# Nanobody design against a DUF4404 family protein

The target was a DUF4404 family protein from Gammaproteobacteria.

Target sequence: MSEDKLRQELERLKEEAAKLPSDDAAGRARLDEVIKRVESKLAEDQDDDDEGLFDQLQESVSHFEAEHPRATAILNDIMVTLSNMGI

Starting nanobody, numbered sequentially: QVQLQESGGGLVAAGGSLRLSCAASGNVSSIKRTGWYRQAPGKERELVASIDNDGRIYYADSVKGRFTISRDNAKNTVYLAMASLKPEDTAVYYCAASALEPSSSGTGLLLLRRYWGQGTQVTVSS

In silico complex, binder last:
Amino acid sequence: MSEDKLRQELERLKEEAAKLPSDDAAGRARLDEVIKRVESKLAEDQDDDDEGLFDQLQESVSHFEAEHPRATAILNDIMVTLSNMGI
Amino acid sequence: QVQLQESGGGLVAAGGSLRLSCAASGNVSSIKRTGWYRQAPGKERELVASIDNDGRIYYADSVKGRFTISRDNAKNTVYLAMASLKPEDTAVYYCAASALEPSSSGTGLLLLRRYWGQGTQVTVSS
Repeated sequence: MSEDKLRQELERLKEEAAKLPSDDAAGRARLDEVIKRVESKLAEDQDDDDEGLFDQLQESVSHFEAEHPRATAILNDIMVTLSNMGI
Repeated sequence: QVQLQESGGGLVAAGGSLRLSCAASGNVSSIKRTGWYRQAPGKERELVASIDNDGRIYYADSVKGRFTISRDNAKNTVYLAMASLKPEDTAVYYCAASALEPSSSGTGLLLLRRYWGQGTQVTVSS
């Protein structure tokens, strides 16, 4: 199911966030906020903020694209999964 | 990489009809999904209808049975036929496309990007 896939992708993202260098506080904070918002999306029936989540994911992909290919791929997988859910 | 141009908006009486067009140019083969969004004054932008490459269609509940989304692949154009229009349909209507494009970092990874048109005003008078 799409929600099960999203949860799997979210666990992968948590693992990648833990691997960020200790001096990359900005990168870690960015991933933590994405994780929080995706978890909130999964927990609630209504969401007034679907457009904002997609924008944040795109900004995060741009942020990590050059130096963090695994995080970039996972973020993109989340975006694709959300798009398939109609978001 | 993708440009979108909306057209067909205007002023129409309640109960009337309009057809919006969204012409895509640039790397149109990368487009995965095209949708129509609308934003009424003081409200957040909302998805109205979308159509993907496989022909799967979504409609918001507020427009089901009145609006029809369709695609002409030869013209790279997506249409929104709006019938039985109500004053509450008054909004700026935006076309948006999601496309899979190669990463700028040269890794071969395809990344999802969303592109927006400029919007077209639809006003339904009572």

All structures and binding effects here were computed rather than measured, and could be mistaken.

## CDR3 and the target's helices

Tryptophan in place of the binder's Leu111 shifted predicted binding very unfavorably. The leucine had rested against target Val61, Glu65, Thr72 and Asn76, whereas the variant could not be placed reliably. The bulky indole probably did not fit there.

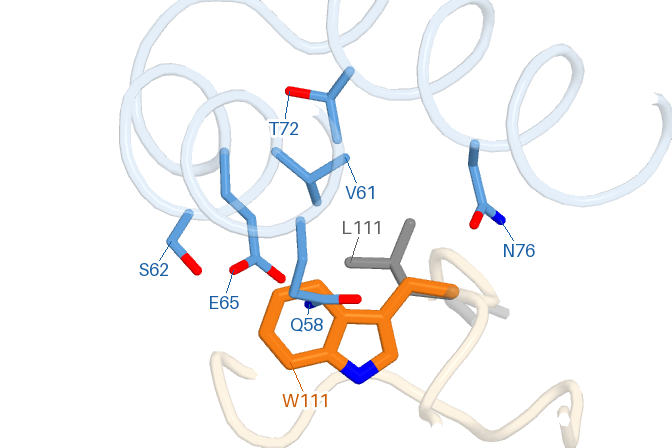
Tryptophan in place of Leu111 near target Val61, Glu65, Thr72 and Asn76, with the old side chain gray, the new orange and target residues blue. Here and below, any dashes link polar atoms that lie close in one sampled model; the description keeps to bonds found in a majority of the models.

The next design put proline in place of Ser103, asparagine of Ser104, phenylalanine of Leu109 and glutamine of Leu110; the computed verdict was detrimental. Both serines had hydrogen-bonded to target Glu65, which proline cannot do. No dependable pose emerged, and blame could not be assigned to one substitution.

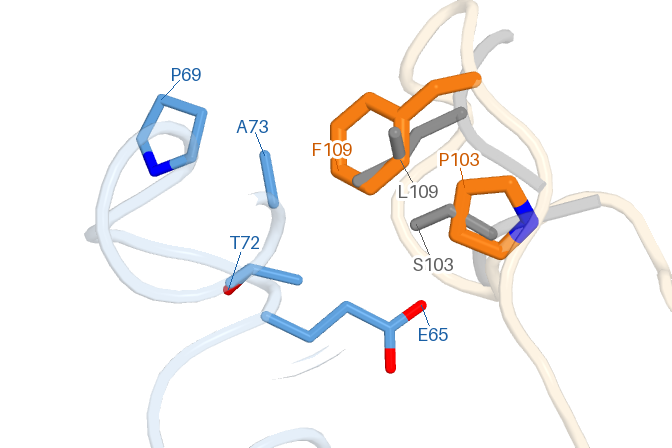
Phenylalanine at 109 and proline at 103, with target Glu65, Thr72 and Ala73.

## Around the target's Ser83

With threonine in place of Asp52, histidine of Arg56, aspartate of Ser98 and isoleucine of Arg113, predicted affinity improved, and this became the parent sequence. Unlike the serine, Asp98 hydrogen-bonded to target Ser83, and binder Arg33 gained contacts with Ser83 and the Gly86 backbone. Better anchoring of the target's end may have outweighed the lost salt bridge between binder Arg114 and target Glu51, though no substitution was tested alone.

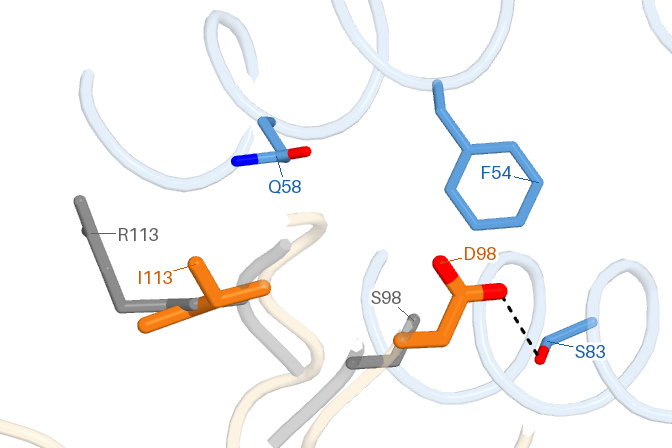
Aspartate at 98 and isoleucine at 113, with target Phe54, Gln58 and Ser83.

The bottom line on lysine in place of Ser103, tyrosine of Leu112, serine of Ile113 and valine of Arg114 was much poorer predicted binding. Leu112 had nestled against target Phe54, Met79 and Val80, while Arg114 had touched Phe54 and bonded to the Ile87 backbone. Disturbing these neighbors plausibly explained why the model found no convincing complex.

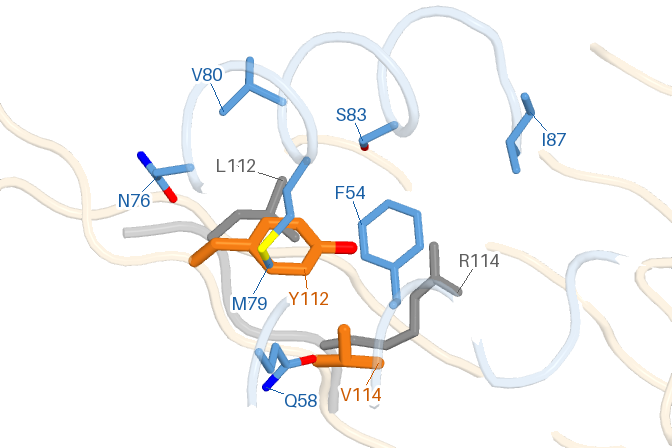
Tyrosine at 112 and valine at 114, overlaid on the parent pose near target Phe54, Met79 and Ile87.

Histidine in place of Arg33, alanine of Ser104, serine of Leu109 and isoleucine of Leu110 moved predicted binding sharply downward, leaving the pose uncertain. Arg33 had donated hydrogen bonds to the backbone of target Gly86 and Ile87, which the shorter histidine might not reach.

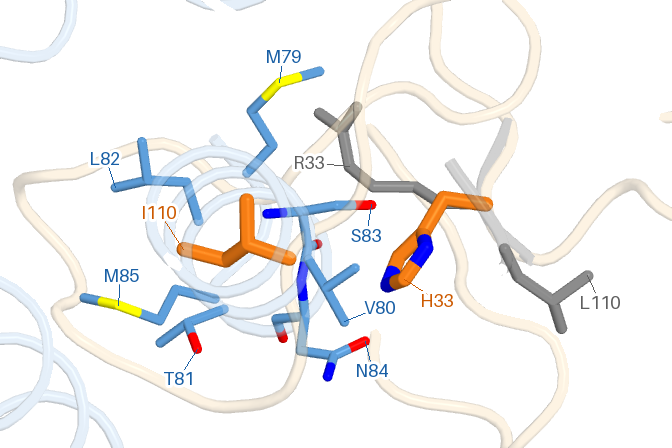
Histidine at 33 and isoleucine at 110, overlaid on the parent pose near target Val80, Ser83 and Asn84.

## Beside the target's Glu65

Glutamate in place of Ser105 with valine in place of Leu109 was predicted to be detrimental. Where the serine had grazed target Glu65, the glutamate brought a like charge close, suggesting repulsion. The shorter valine also lost leucine's light contact with target Thr72, Ala73 and Asn76.

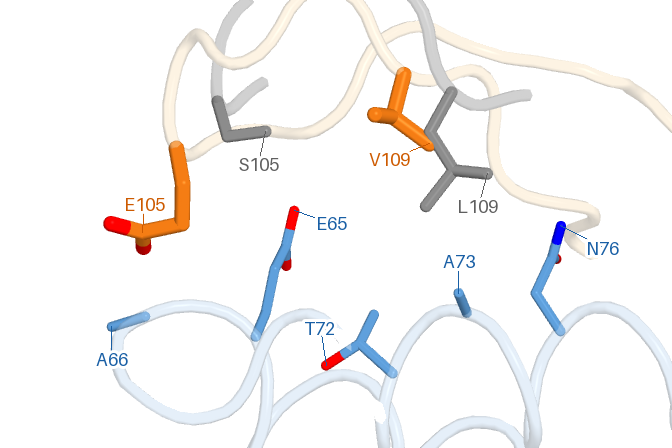
Glutamate at 105 and valine at 109, with target Glu65, Thr72 and Ala73.

With alanine in place of Ser104 and threonine of Ser105, predicted affinity was about retained, and the parent sequence stayed. Thr105 packed and hydrogen-bonded against target Glu65, while Ala104 brushed it as the serine had. Small neutral residues seemed acceptable here, but the added bond brought no clear benefit.

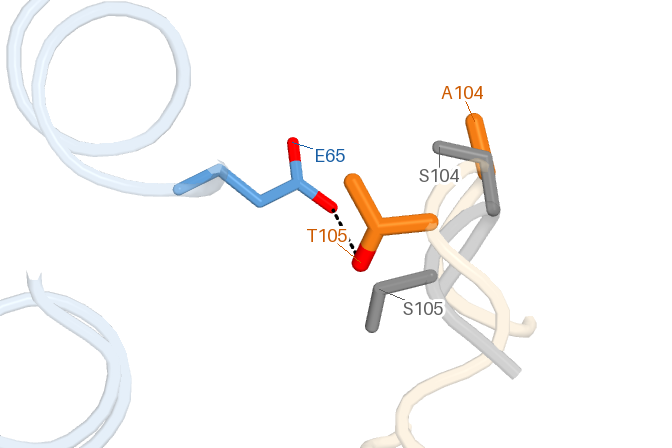
Threonine at 105 and alanine at 104, with target Glu65.

## The hydrophobic patches and the target's tail

Leucine in place of Arg33, lysine of Ser104, valine of Leu109 and alanine of Leu110 gave much poorer predicted binding. No trustworthy pose remained. Leucine's side chain cannot supply arginine's hydrogen bonds to the target's tail, one possible cause among several.

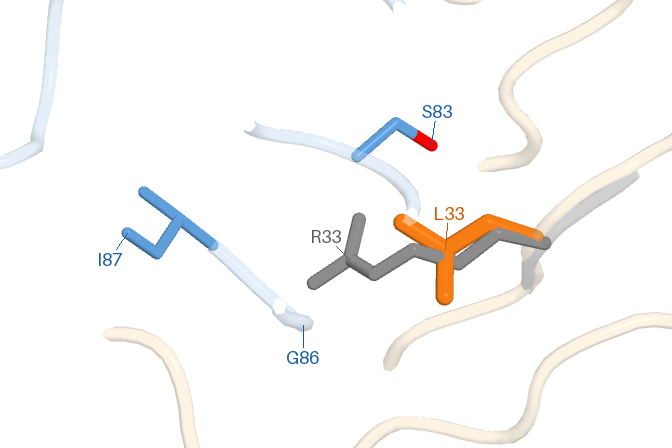
Leucine at 33, overlaid on the parent pose near target Ser83, Gly86 and Ile87.

Phenylalanine in place of Tyr58 and glycine of Leu111 shifted predicted binding very unfavorably, and the complex could not be modelled with confidence. Tyr58 had only skimmed target Gly86, so the glycine was the likelier culprit: it removed the side chain covering target Val61 and Asn76 and probably loosened the loop.

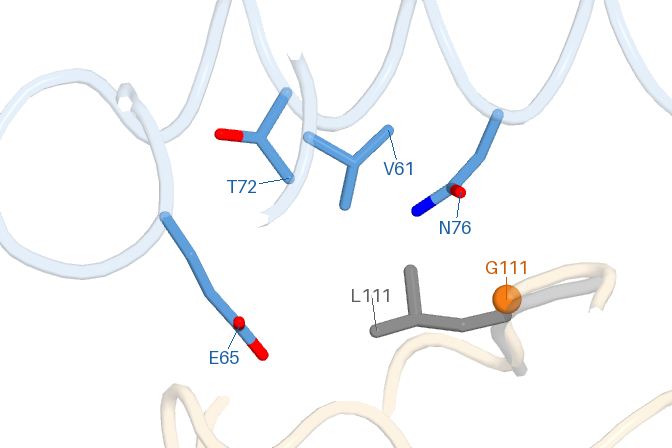
Glycine at 111, with target Val61, Glu65, Thr72 and Asn76.

For isoleucine in place of Thr52, phenylalanine of Tyr58, arginine of Ser105 and glycine of Arg114, the computed verdict was strongly detrimental. In a shifted pose, Ile52 and Phe58 met target Asn84, and Arg105 reached Ser62 and Glu65. However, Gly114 lacked arginine's hold on Phe54 and Ile87, and binder Arg33 let go of Gly86. The new contacts apparently did not repay those losses.

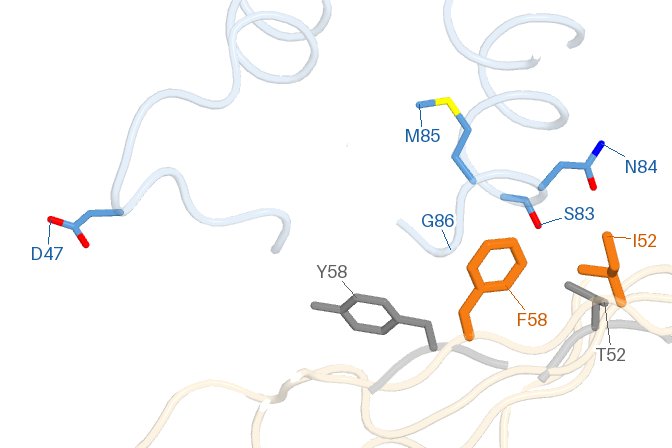
Phenylalanine at 58 and isoleucine at 52, with target Asn84, Met85 and Gly86.

Valine in place of Glu101 left predicted affinity essentially unchanged and was not kept. Neither residue made steady contact with the target, and the accompanying loss of packing between binder Arg45 and target Glu51 seemed to matter little.

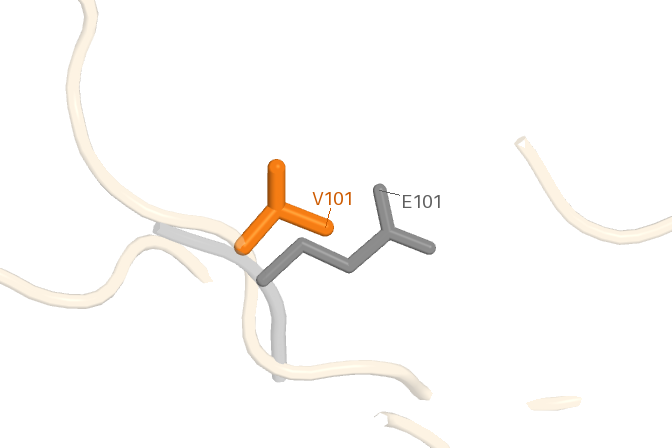
Valine at 101, with no target residue close enough to draw.

The bottom line on tyrosine in place of Leu112 and threonine of Arg114 was far weaker predicted binding, without a credible pose. Tyrosine may have been too large and polar for the target's Phe54, Met79 and Val80 patch, and threonine too short to reach Ile87. The two effects could not be separated.

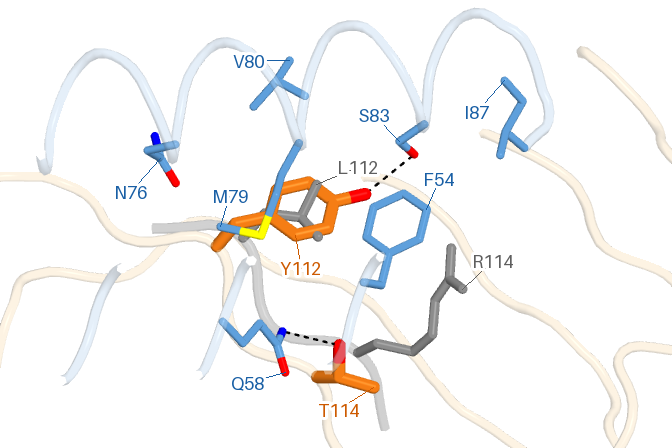
Tyrosine at 112 and threonine at 114, with target Phe54, Met79, Val80 and Ile87.

Isoleucine in place of both Arg33 and Ser50, tryptophan of His56 and tyrosine of Leu110 lowered predicted binding greatly. The binder had no well-defined placement. Arginine's bonds to the target's tail were again forfeited, and added bulk near target Asn84 and Gly86 may have compounded this.

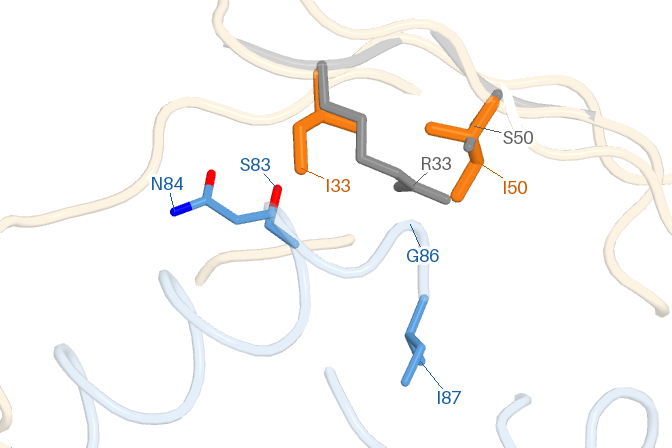
Isoleucines at 33 and 50, overlaid on the parent pose near target Ser83, Gly86 and Ile87.

Lysine in place of Ser50, aspartate of both Leu100 and Ser104, and proline of Leu111 were predicted to be very detrimental. With no reliable pose, causes could only be inferred: the aspartates put charge where the old residues had brushed the target's nonpolar Val80 and acidic Glu65, and proline may have distorted CDR3.

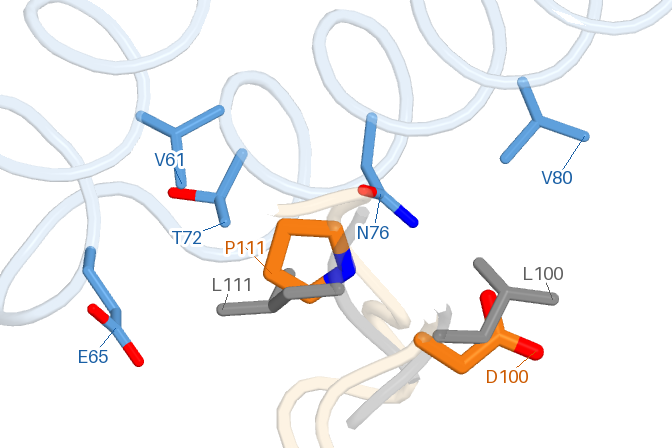
Proline at 111 and aspartate at 100, overlaid on the parent pose near target Val61, Asn76 and Val80.

With lysine in place of both Tyr58 and Leu111, glutamate of Leu100 and valine of Ile113, predicted affinity diminished. The pose moved, and none of the new residues kept steady contact with the target. Charged side chains were probably poor replacements for the leucines facing target Val61 and Val80.

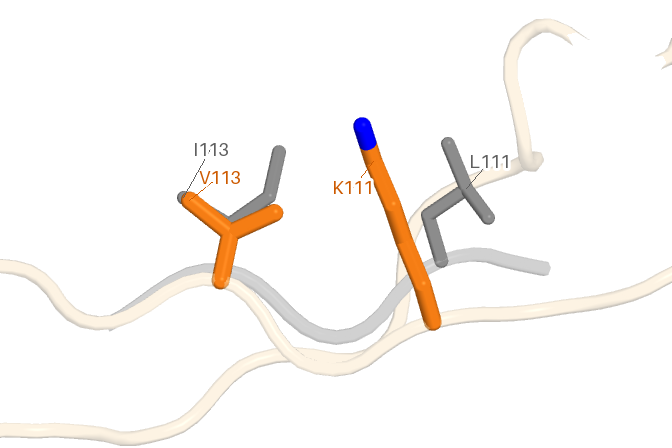
Lysine at 111 and valine at 113, with the old binder overlaid on the new pose and no target residue close enough to draw.

## The rim near the target's Ala73 and Val80

Phenylalanine in place of Leu100 and methionine of Leu109 gave improved predicted binding, making this the parent sequence. Both leucines had made only glancing contact. Phe100 now packed against target Val80, Met109 settled on Ala73, and binder Leu111 regained Glu65. Longer nonpolar side chains probably closed small gaps, though their separate contributions were unknown.

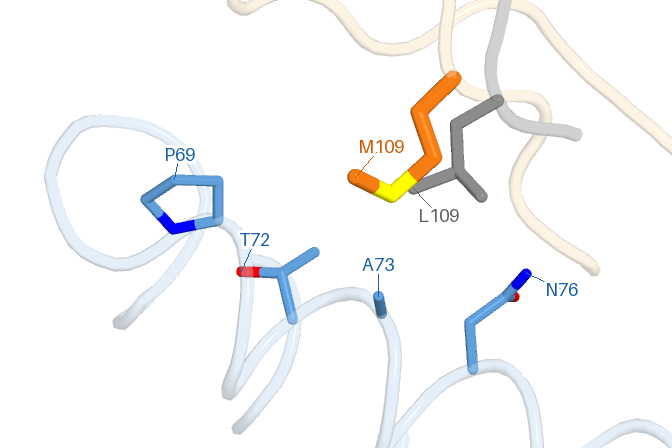
Methionine at 109, with target Pro69, Thr72, Ala73 and Asn76.

Isoleucine in place of Lys32 shifted predicted binding favorably and was carried forward. The lysine had made no steady contact, whereas isoleucine packed on target Ser83. Binder Arg33 also engaged Ile87, and Ser50 bonded to the Gly86 backbone, suggesting that the compact hydrophobic residue helped seat CDR1 against the tail.

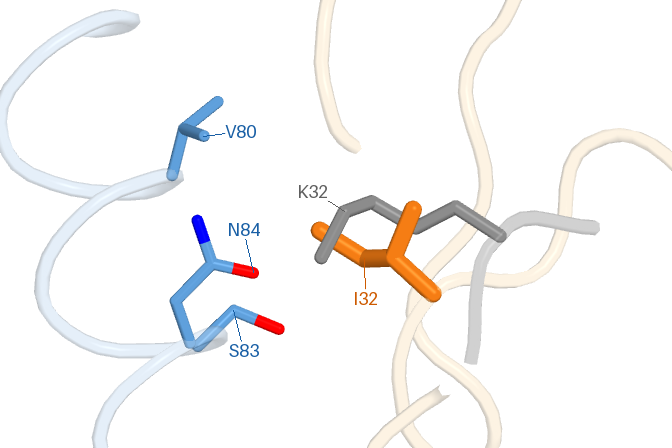
Isoleucine at 32, with target Val80, Ser83 and Asn84.

## The whole interface

That last design was the best overall, with far better predicted binding than the start and a moderately confident interface.

Final sequence: QVQLQESGGGLVAAGGSLRLSCAASGNVSSIIRTGWYRQAPGKERELVASITNDGHIYYADSVKGRFTISRDNAKNTVYLAMASLKPEDTAVYYCAADAFEPSSSGTGMLLLIRYWGQGTQVTVSS

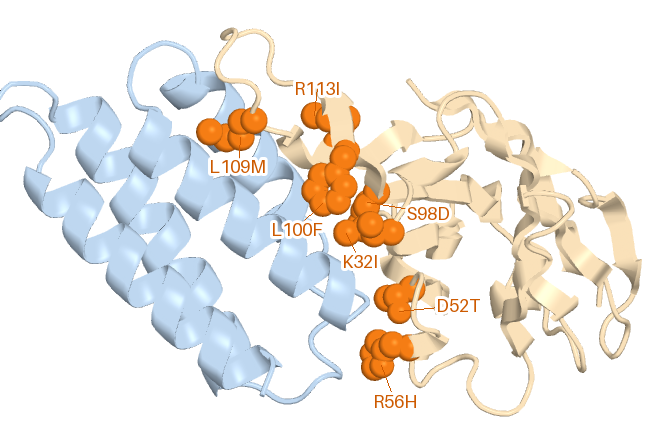
The final complex, with the target pale blue, the binder pale orange and side chains that differ from the start as orange spheres.

The predictions favored a binder with leucines at 111 and 112, covering the target's Val61 and its Phe54, Met79 and Val80 patch, while the backbone of 110 and 112 bonded to target Asn76. They favored arginines at 33 and 114 to hold the target's tail, and small neutral residues at 103 to 105 beside its Glu65. Gains came with Ile32 and Asp98 at target Ser83, Phe100 at Val80 and Met109 at Ala73.

The predictions argued against acidic residues near target Glu65, charge facing its nonpolar patches, and replacing binder Arg33, Leu111, Leu112 or Arg114. Only the changes at 32, 101 and 111 were tried alone, so the other preferences rested on combined substitutions.